# Tuning an antibody Fv against an archaeal translation elongation factor-like protein

The target, an archaeal translation elongation factor-like protein or one domain of it: MSGEAVGRVFAYFKNVNVAAVELVAPLSVGDRIRITGATTDIEMTVDSMEIDRVPIESATAGQSVGLLVPERVRTNDQVSMA

The starting antibody Fv: VH: QVQLVQSGAEVKKPGSSVKVSCKASGGLSSNSVISWVRQAPGQGLEWMGWIYPGDGTTNYAQKFQGRVIITADESSNTAYMELNSLKSEDTAVYYCAKAIDEGGASLFFYFILALDIWGQGTMVTVSS VL: DIVLTQTPLSLPVSLGDQASISCRSSQSHVRINGDSDLHWYLQKPGQSPKLLIYKASNRFSGVPDRFSGSGSGTDFTLKISRVEAEDLGVYFCSQGSPTFQLTFGAGTKLELK

Folding the sequences together gives this model.
């Protein structure tokens, strides 16, 4: 279980299945991540990312990104590299 | 044109809770973001949290996490703010306010948190 | 947490003066499209706050052109070219954070000498 910390979910938008994540480490489209919390344990590929409604290929610590997720996640769920 | 009309003034005892309503005349769109902001007498503005009524997503200021619950009822175009475990320092005017809607786009991550429409305010007095 | 420092806290003026109010942020927040998430409000006595300027420099609808906002990064200024009686009150800046948190400055009271 190697996942270096990537970020934390601070919002989830259910109508579009998008998690808002504040990053503490770099993240790129194509990365494998794991999202874990009290009710969450999913592993996924980052298929797309957006900042401020702009599609991006990579992001850095301190940025907040929108990630399309396969199912509901919750505020404070941990995001790590898979 | 949207107007925000809030419930009336309340007098509460320490340890109790208050729930303030904020009705959006002209409709509370699913893209609206409603913030709650308070102002103690003679003091500045303090943001408490917001709700995105389209899916019920909330974001709270850390100071109020665990004590504030913000909800919305789309069928009645009304947002609510409940503050629990009241203390005398919670005496304030509580405002609801709508974030400016610069519209468009396919995603919901471009929130401009400029508050363009404000309710009239609700005075909550907490005294023993 | 972002801290907004407004100066001065009290600004005595005569009608017709130019007024300048500063807002300094402890943390820059510039959106990917270049927009600053920094906004200005006026609260007149006994009233709710009203939006004046959003995204540092955009006048909100109905706001007279004697109000202008400028700045970027962490340093922002609101200017009033010729103060009128209806401009008196408390001016607040606010800033949104990357996690959609909102912070207000402590306010600047514009008042007659």
């Amino acid at each position: 279980m190697s996942g270096e910390a990537v970020g934390r979910v601070f919002a989830y938008f259910k109508n579009v299945n998008v998690a808002a994540v504040e990053l503490v480490a770099p993240l790129s489209v194509g990365d494998r991540i794991r999202i874990t919390g009290a009710t969450t344990d999913i592993e996924m590929t980052v298929d797309s990312m957006e900042i401020d409604r702009v599609p991006i290929e990579s992001a850095t610590a301190g940025q907040s990104v929108g990630l399309l997720v396969p199912e509901r996640v919750r505020t404070n769920d941990q995001v790590s590299m898979a | 044109q949207v107007q925000l009309v809030q419930s009336g003034a309340e007098v509460k005892k320490p340890g109790s809770s208050v729930k303030v309503s904020c009705k959006a005349s002209g409709g509370l769109s699913s893209n609206s973001v409603i913030s709650w902001v308070r102002q103690a007498p003679g003091q500045g503005l303090e943001w408490m949290g917001w709700i995105y009524p389209g899916d019920g997503t909330t974001n709270y200021a850390q100071k109020f996490q665990g004590r504030v619950i913000i909800t919305a009822d789309e069928s009645s175009n009304t947002a609510y703010m409940e503050l629990n475990s009241l203390k005398s320092e919670d005496t304030a005017v509580y405002y609801c306010a709508k974030a400016i809607d610069e519209g468009g786009a396919s995603l919901f991550f471009y929130f401009i948190l400029a508050l363009d429409i404000w309710g009239q305010g609700t005075m909550v007095t907490v005294s023993s | 947490d972002i801290v907004l420092t407004q100066t001065p806290l009290s600004l005595p003026v005569s009608l017709g003066d130019q007024a300048s109010i500063s807002c300094r942020s402890s943390q820059s927040h510039v959106r990917i499209n270049g927009d600053s998430d920094l906004h200005w409000y006026l609260q007149k006595p006994g009233q709710s706050p009203k939006l004046l300027i959003y995204k540092a420099s955009n006048r909100f609808s109905g706001v007279p052109d004697r109000f202008s906002g400028s700045g970027s990064g962490t340093d922002f200024t609101l200017k009033i070219s010729r103060v009128e009686a209806e401009d008196l009150g408390v001016y607040f800046c606010s800033q949104g954070s990357p996690t959609f948190q909102l912070t207000f400055g402590a306010g600047t009271k514009l008042e007659l000498k």

The site combined exposed strand residues, including F10, F13, V18, A20 and E22, with two loop segments, K14–V16 and E50–I56. At the start, VH Y52, T57, F109 and F111 gathered around the target's F13, while VL R31 formed a salt bridge with its D52. All structures and binding effects described here were computed, not measured.

Numbering is sequential along each chain. Antibody residues carry VH or VL, and unprefixed residues belong to the target. Each round was compared with the working design, the best so far, which changed only where stated.

## Round 1: VH G104A

VH G104, in CDR-H3, only grazed R53. Predicted binding with VH G104A held about steady. Alanine grazed R53 too, so its methyl group apparently found little to do.

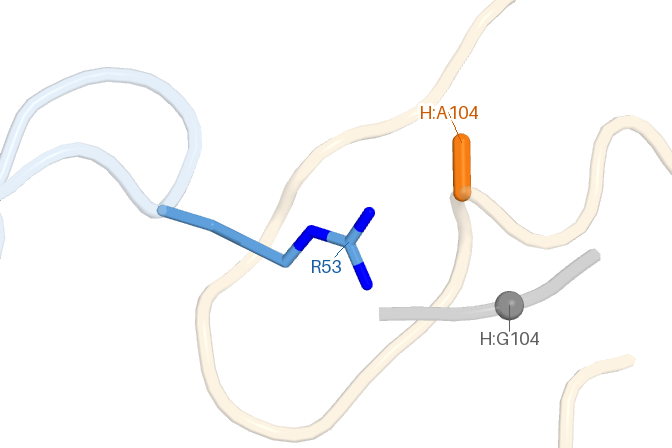
VH G104A near R53, with the old binder laid onto the new pose, the old side chain gray, the new one orange and target residues blue. Dashes in these pictures mark polar contacts in a single prediction; the text goes by what most predictions agree on, which may be fewer bonds.

## Round 2: VH A105P

The neighboring VH A105 also just brushed R53. According to the structural model, VH A105P increased binding, and it entered the working design. Proline packed against F13, while VH F111 lost that contact. Its ring may have both stiffened CDR-H3 and offered a nonpolar surface to the target's phenylalanine.

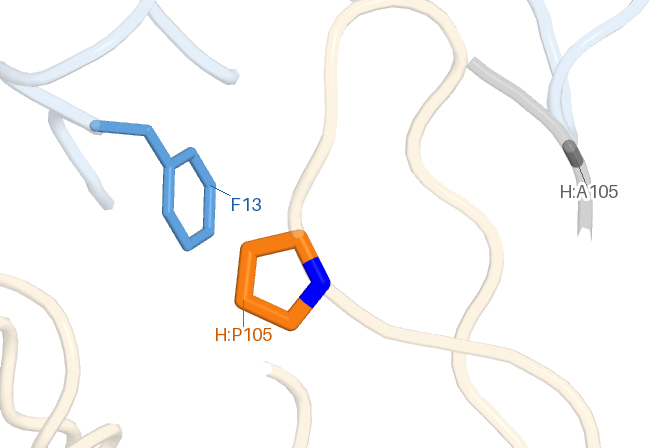
VH A105P and F13, with the old binder laid onto the new pose.

## Round 3: VH L107I

VH L107, in CDR-H3, rested against V16. For the VH L107I variant, predicted affinity stayed roughly level. Isoleucine left V16 and made only glancing contact with E50, suggesting that the leucine's packing had contributed little.

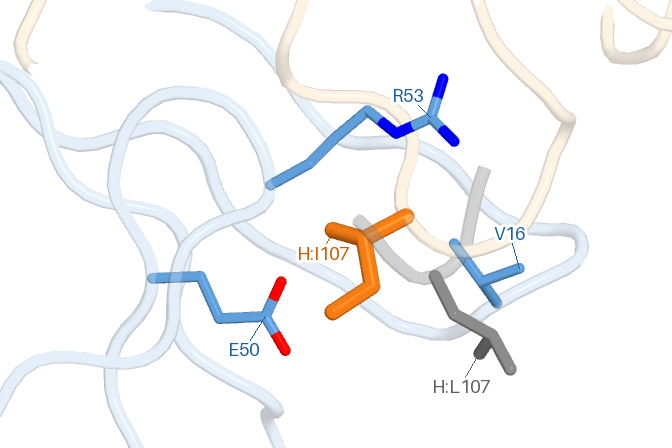
VH L107I with V16, E50 and R53.

## Round 4: VH F109H + VL T99Y

VH F109 shared a backbone hydrogen bond with R53, and VL T99, in CDR-L3, lay against F10 and E22. With both mutations, modelled engagement was severely impaired. No reliable pose emerged. Histidine's polarity or tyrosine's bulk could have been responsible, but the two effects could not be separated.

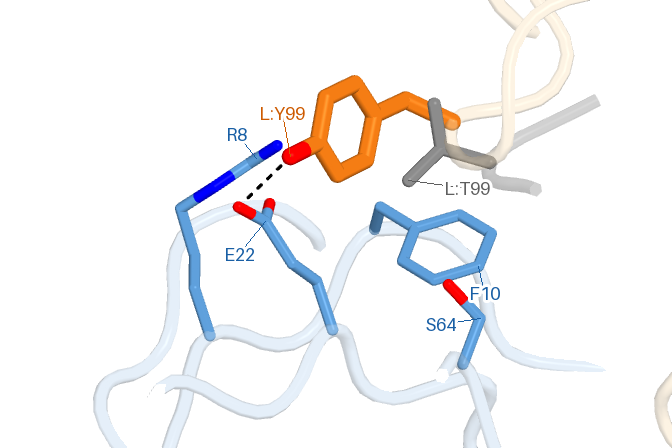
VL T99Y with R8, F10, E22 and S64.

## Round 5: VH D55M + VH N59Y

In CDR-H2, VH D55 packed against F13 and K14 and hydrogen-bonded to K14, while VH N59 skimmed F10. The pair gave a far worse predicted binder. The complex could not be placed with confidence. Methionine lacks aspartate's hydrogen-bonding carboxylate, and tyrosine may have been too large beside F10.

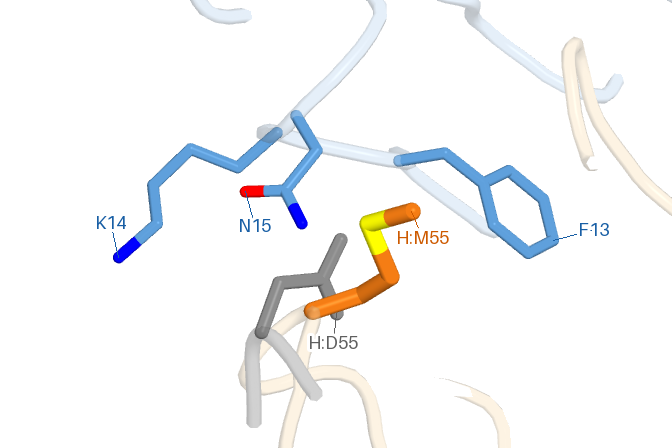
VH D55M with F13, K14 and N15.

## Round 6: VH G54H + VL T99L

The backbone of VH G54, in CDR-H2, hydrogen-bonded to N15, and VL T99 contacted F10 and E22. Computed binding with these mutations worsened sharply. Again there was no dependable pose. Glycine may permit a turn that histidine resists. Both larger replacements for VL T99 had now fared badly, though each came with another mutation.

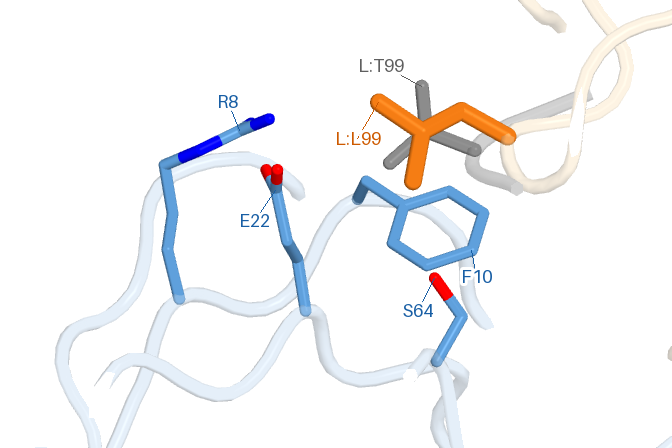
VL T99L with R8, F10, E22 and S64.

## Round 7: VH T57Y + VH L107F

VH T57, in CDR-H2, hydrogen-bonded to the Y12 backbone and packed against F13, while VH L107 touched V16. In the model, the two aromatic replacements greatly decreased binding. The pose was too uncertain to interpret. Tyrosine would put its hydroxyl far beyond threonine's, plausibly breaking the bond to Y12, although the phenylalanine might also have interfered.

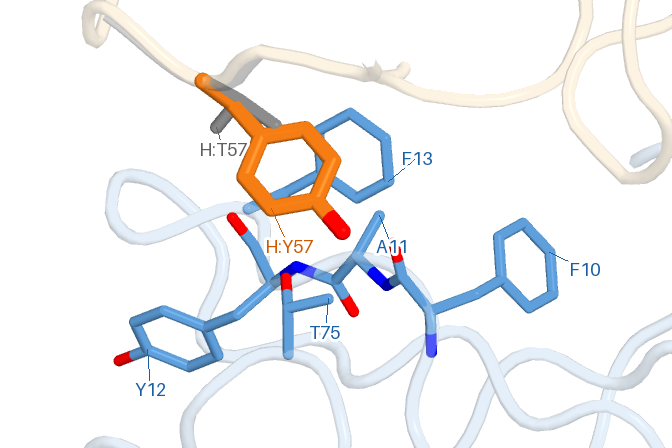
VH T57Y with F10, A11, Y12, F13 and T75, the variant laid onto the earlier design's pose.

## Round 8: VH N59I + VH F108Y

VH N59 scarcely reached F10. VH F108, in CDR-H3, packed against E50 and R53, with a backbone hydrogen bond to R53. For this variant, predicted affinity rose, and both mutations joined the working design. Isoleucine covered F10 and A11, and tyrosine lay against V18 and E50. A compact hydrocarbon seemed suited to the first patch and a polar-tipped ring to the second, but neither was tested alone.

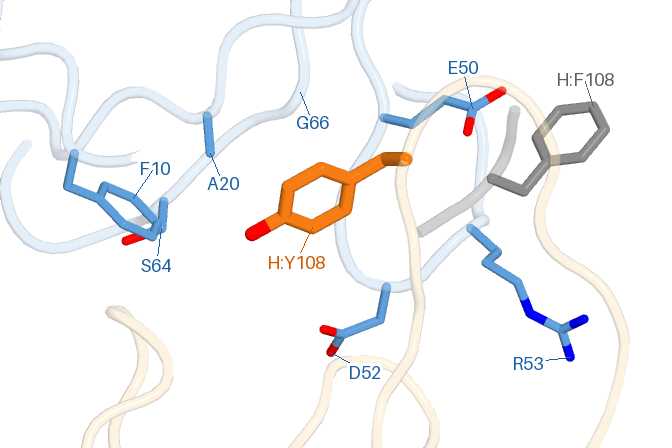
VH F108Y with F10, A20, E50, D52, R53, S64 and G66.

## Round 9: VH D55N + VH S106H

VH D55 contacted F13, K14 and N15 and hydrogen-bonded to the K14 backbone. VH S106, in CDR-H3, hydrogen-bonded to E50. With the pair in place, expected engagement was badly impaired. Asparagine kept only the K14 packing, histidine made no lasting contact, and VL I32 lost its packing on D52. The vanished hydrogen bonds, and perhaps the loss of negative charge near K14, could explain the drop.

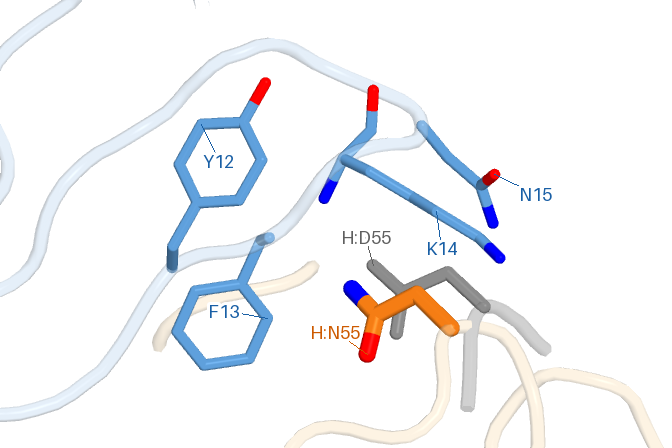
VH D55N with Y12, F13, K14 and N15.

## Round 10: VH L28I + VL I32R

VH L28, in CDR-H1, made no lasting target contact. VL I32, in CDR-L1, packed against I51, D52 and V54, its backbone hydrogen-bonded to D52. The result was a worse predicted binder. Arginine kept those contacts and added I56, while VH I28 stayed clear, so the contacts did not explain the decline. A charge may have suited this largely aliphatic patch poorly.

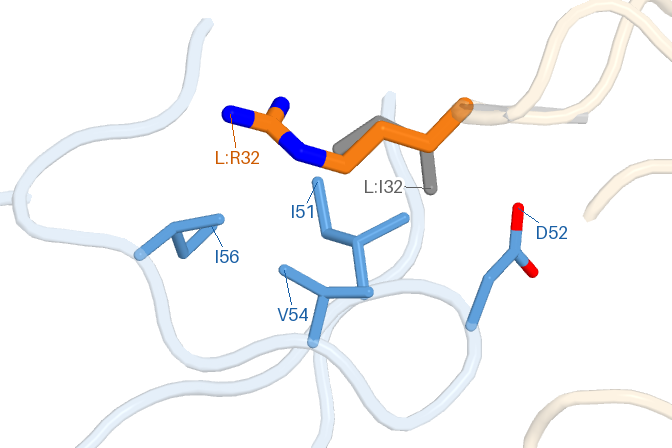
VL I32R with I51, D52, V54 and I56.

## Round 11: VH T57S + VH Y108W

VH T57 engaged the Y12 backbone and F13, and VH Y108 lay against V18 and E50. Predicted binding with these mutations worsened. Serine kept both interactions, while tryptophan left E50 and packed against F13, V18 and G66. VH D55 gained a backbone hydrogen bond to K14 but lost F13. The larger ring may have disturbed the packing around F13, or threonine's methyl may have been missed.

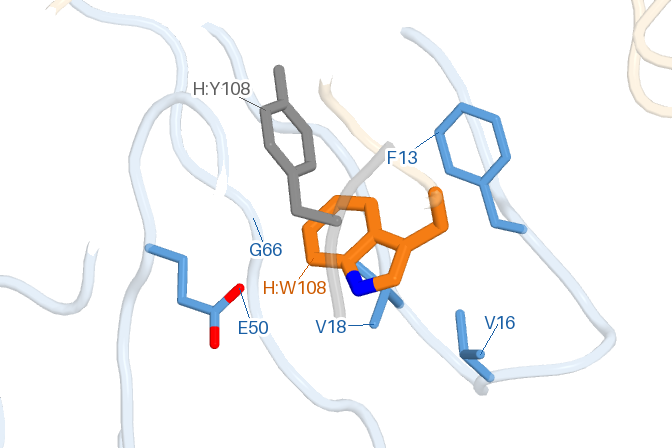
VH Y108W with F13, V16, V18, E50 and G66, the old binder laid onto the new pose.

## Round 12: VH Y110H + VL F100D

VH Y110, in CDR-H3, packed against D52 and R53, and VL F100, in CDR-L3, against F10. According to the model, the pair decreased binding. Histidine hydrogen-bonded to D52 but gave up R53, and aspartate made no stable contact. One new polar bond probably could not repay the lost aromatic packing.

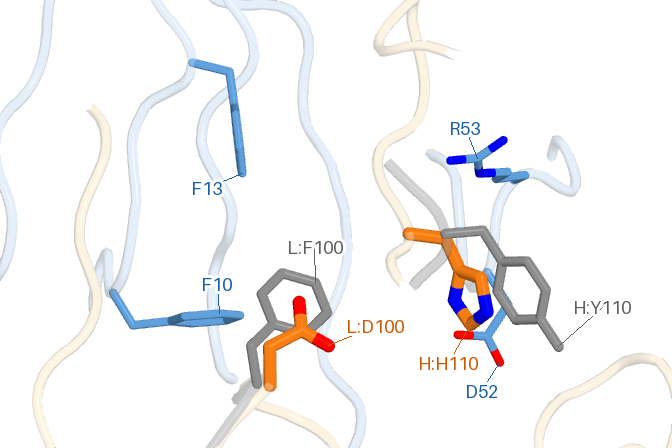
VH Y110H + VL F100D with F10, F13, D52 and R53.

## Round 13: VH G104D + VH F109W

VH G104 lightly touched R53, and VH F109 now rested on F13. For this variant, computed affinity stayed about level. Aspartate packed against R53, and tryptophan spread across F13, V18, V65 and G66. Both positions seemed to have spare room, although opposing effects might have cancelled.

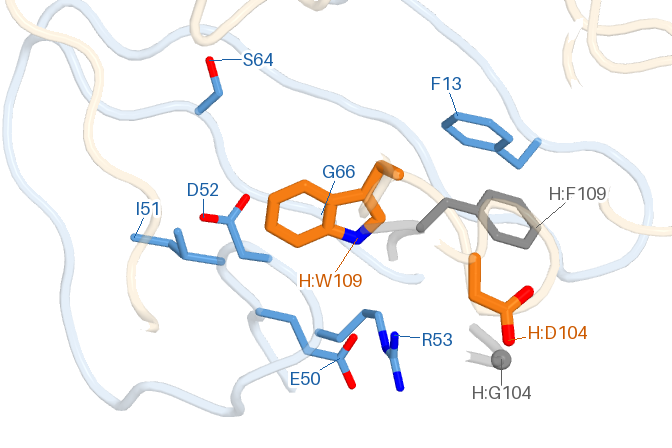
VH G104D + VH F109W with F13, E50, I51, D52, R53, S64 and G66.

## Round 14: VL F100W

VL F100 packed against F10. With VL F100W, predicted engagement was essentially preserved. Tryptophan also reached F13 and A20, and VH L107 gained R53, but VH Y108 lost its packing on E50. The gains and the loss may have balanced.

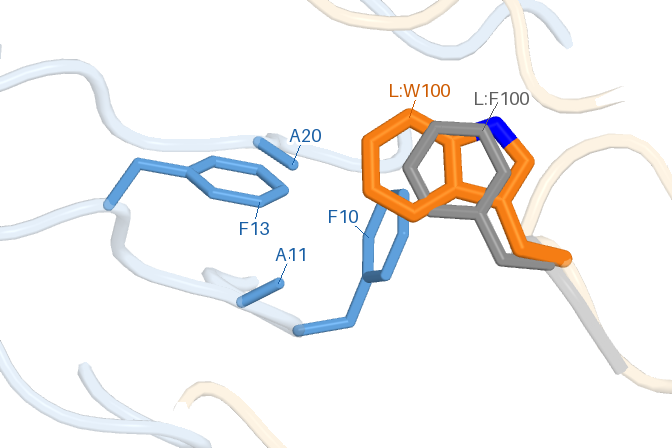
VL F100W with F10, A11, F13 and A20.

## Round 15: VL F100H

The same VL F100, lying against F10, was next changed to histidine. This made a worse binder in the model. Histidine still touched F10, but VH I59 lost A11. Taken with the tryptophan and aspartate variants, this suggested a preference for a large, mostly nonpolar ring.

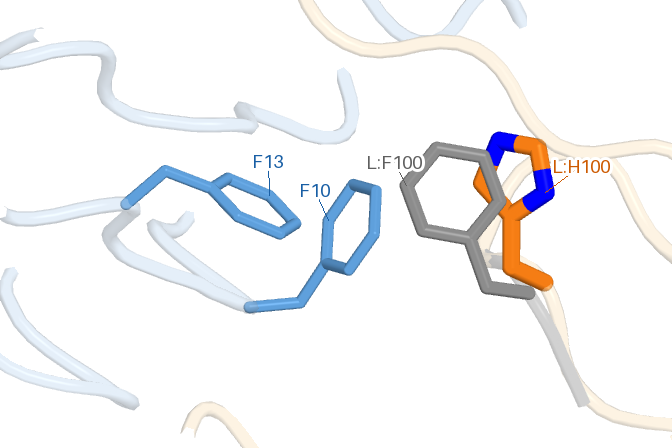
VL F100H with F10 and F13.

## Round 16: VH F109I

VH F109 lay against F13. Predicted binding with VH F109I held about steady. Isoleucine packed against F13, V18 and G66, while VH I59 lost A11. Hydrophobic character apparently mattered more here than aromaticity, consistent with the tryptophan and histidine variants.

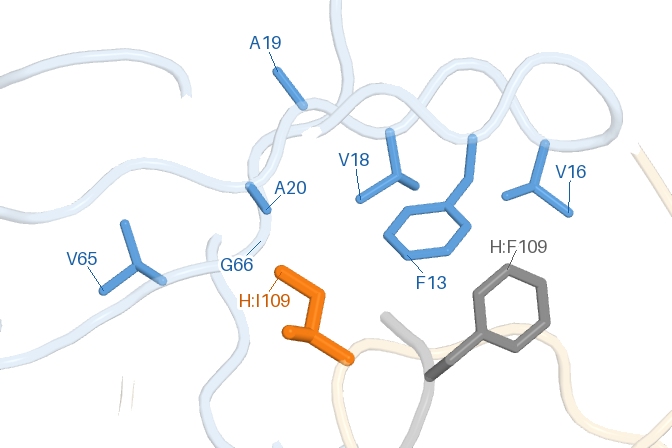
VH F109I with F13, V16, V18, A19, A20, V65 and G66.

## Round 17: VH P53R + VH E102D

Neither VH P53, in CDR-H2, nor VH E102, in CDR-H3, made steady contact with the target. According to the structural model, the pair increased binding, and both were adopted. The new residues also lacked steady contacts, leaving the gain unexplained. An indirect effect on loop shape or charge was possible.

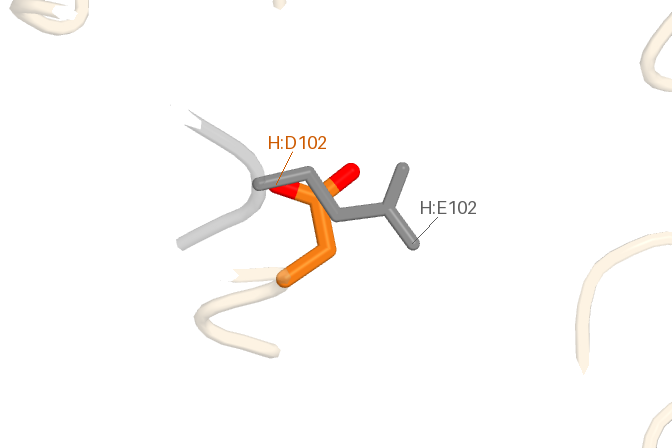
VH E102D, with no target residue close enough to be drawn.

## The resulting design

The best design overall: VH: QVQLVQSGAEVKKPGSSVKVSCKASGGLSSNSVISWVRQAPGQGLEWMGWIYRGDGTTIYAQKFQGRVIITADESSNTAYMELNSLKSEDTAVYYCAKAIDDGGPSLYFYFILALDIWGQGTMVTVSS VL: DIVLTQTPLSLPVSLGDQASISCRSSQSHVRINGDSDLHWYLQKPGQSPKLLIYKASNRFSGVPDRFSGSGSGTDFTLKISRVEAEDLGVYFCSQGSPTFQLTFGAGTKLELK

It carried VH P53R + N59I + E102D + F108Y + A105P and was predicted to bind far better than the start, with moderate confidence in the interface. In this model VH Y108 hydrogen-bonded to E50. VH F111 again touched F13, and VH P105 was no longer among the contacts, so any lasting benefit of the proline may have been conformational.

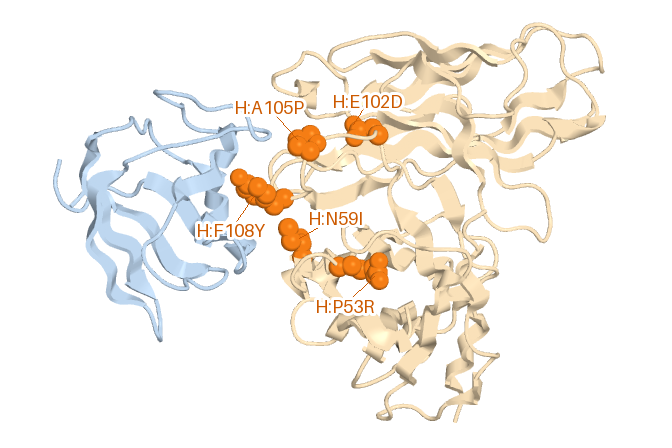
The whole final complex, with the target pale blue, the binder pale orange and side chains that differ from the start as orange spheres.

## What this target wants from a binder

The predictions favored hydrophobic cover for the target's two exposed phenylalanines. F13 was surrounded by VH Y52, Y108, F109 and F111, with isoleucine an acceptable substitute at VH 109. F10 was best served by isoleucine at VH 59 and phenylalanine or tryptophan at VL 100, alongside the small VL T99.

Around that core, they favored keeping VH G54, D55 and T57 for hydrogen bonds to the Y12–N15 stretch, and tyrosine at VH 108 for E50. On the I51–V54 loop, the preferred set remained VH Y110, the positively charged VL R31 and the aliphatic VL I32. Proline was favored at VH 105, while VH 104 tolerated change.

The models argued against polar replacements at VL 100 and, less certainly because those mutations came in pairs, against enlarging VH G54, VH T57 or VL T99, replacing VH D55, or putting a charge at VL 32. Additional contacts alone did not ensure better predicted binding.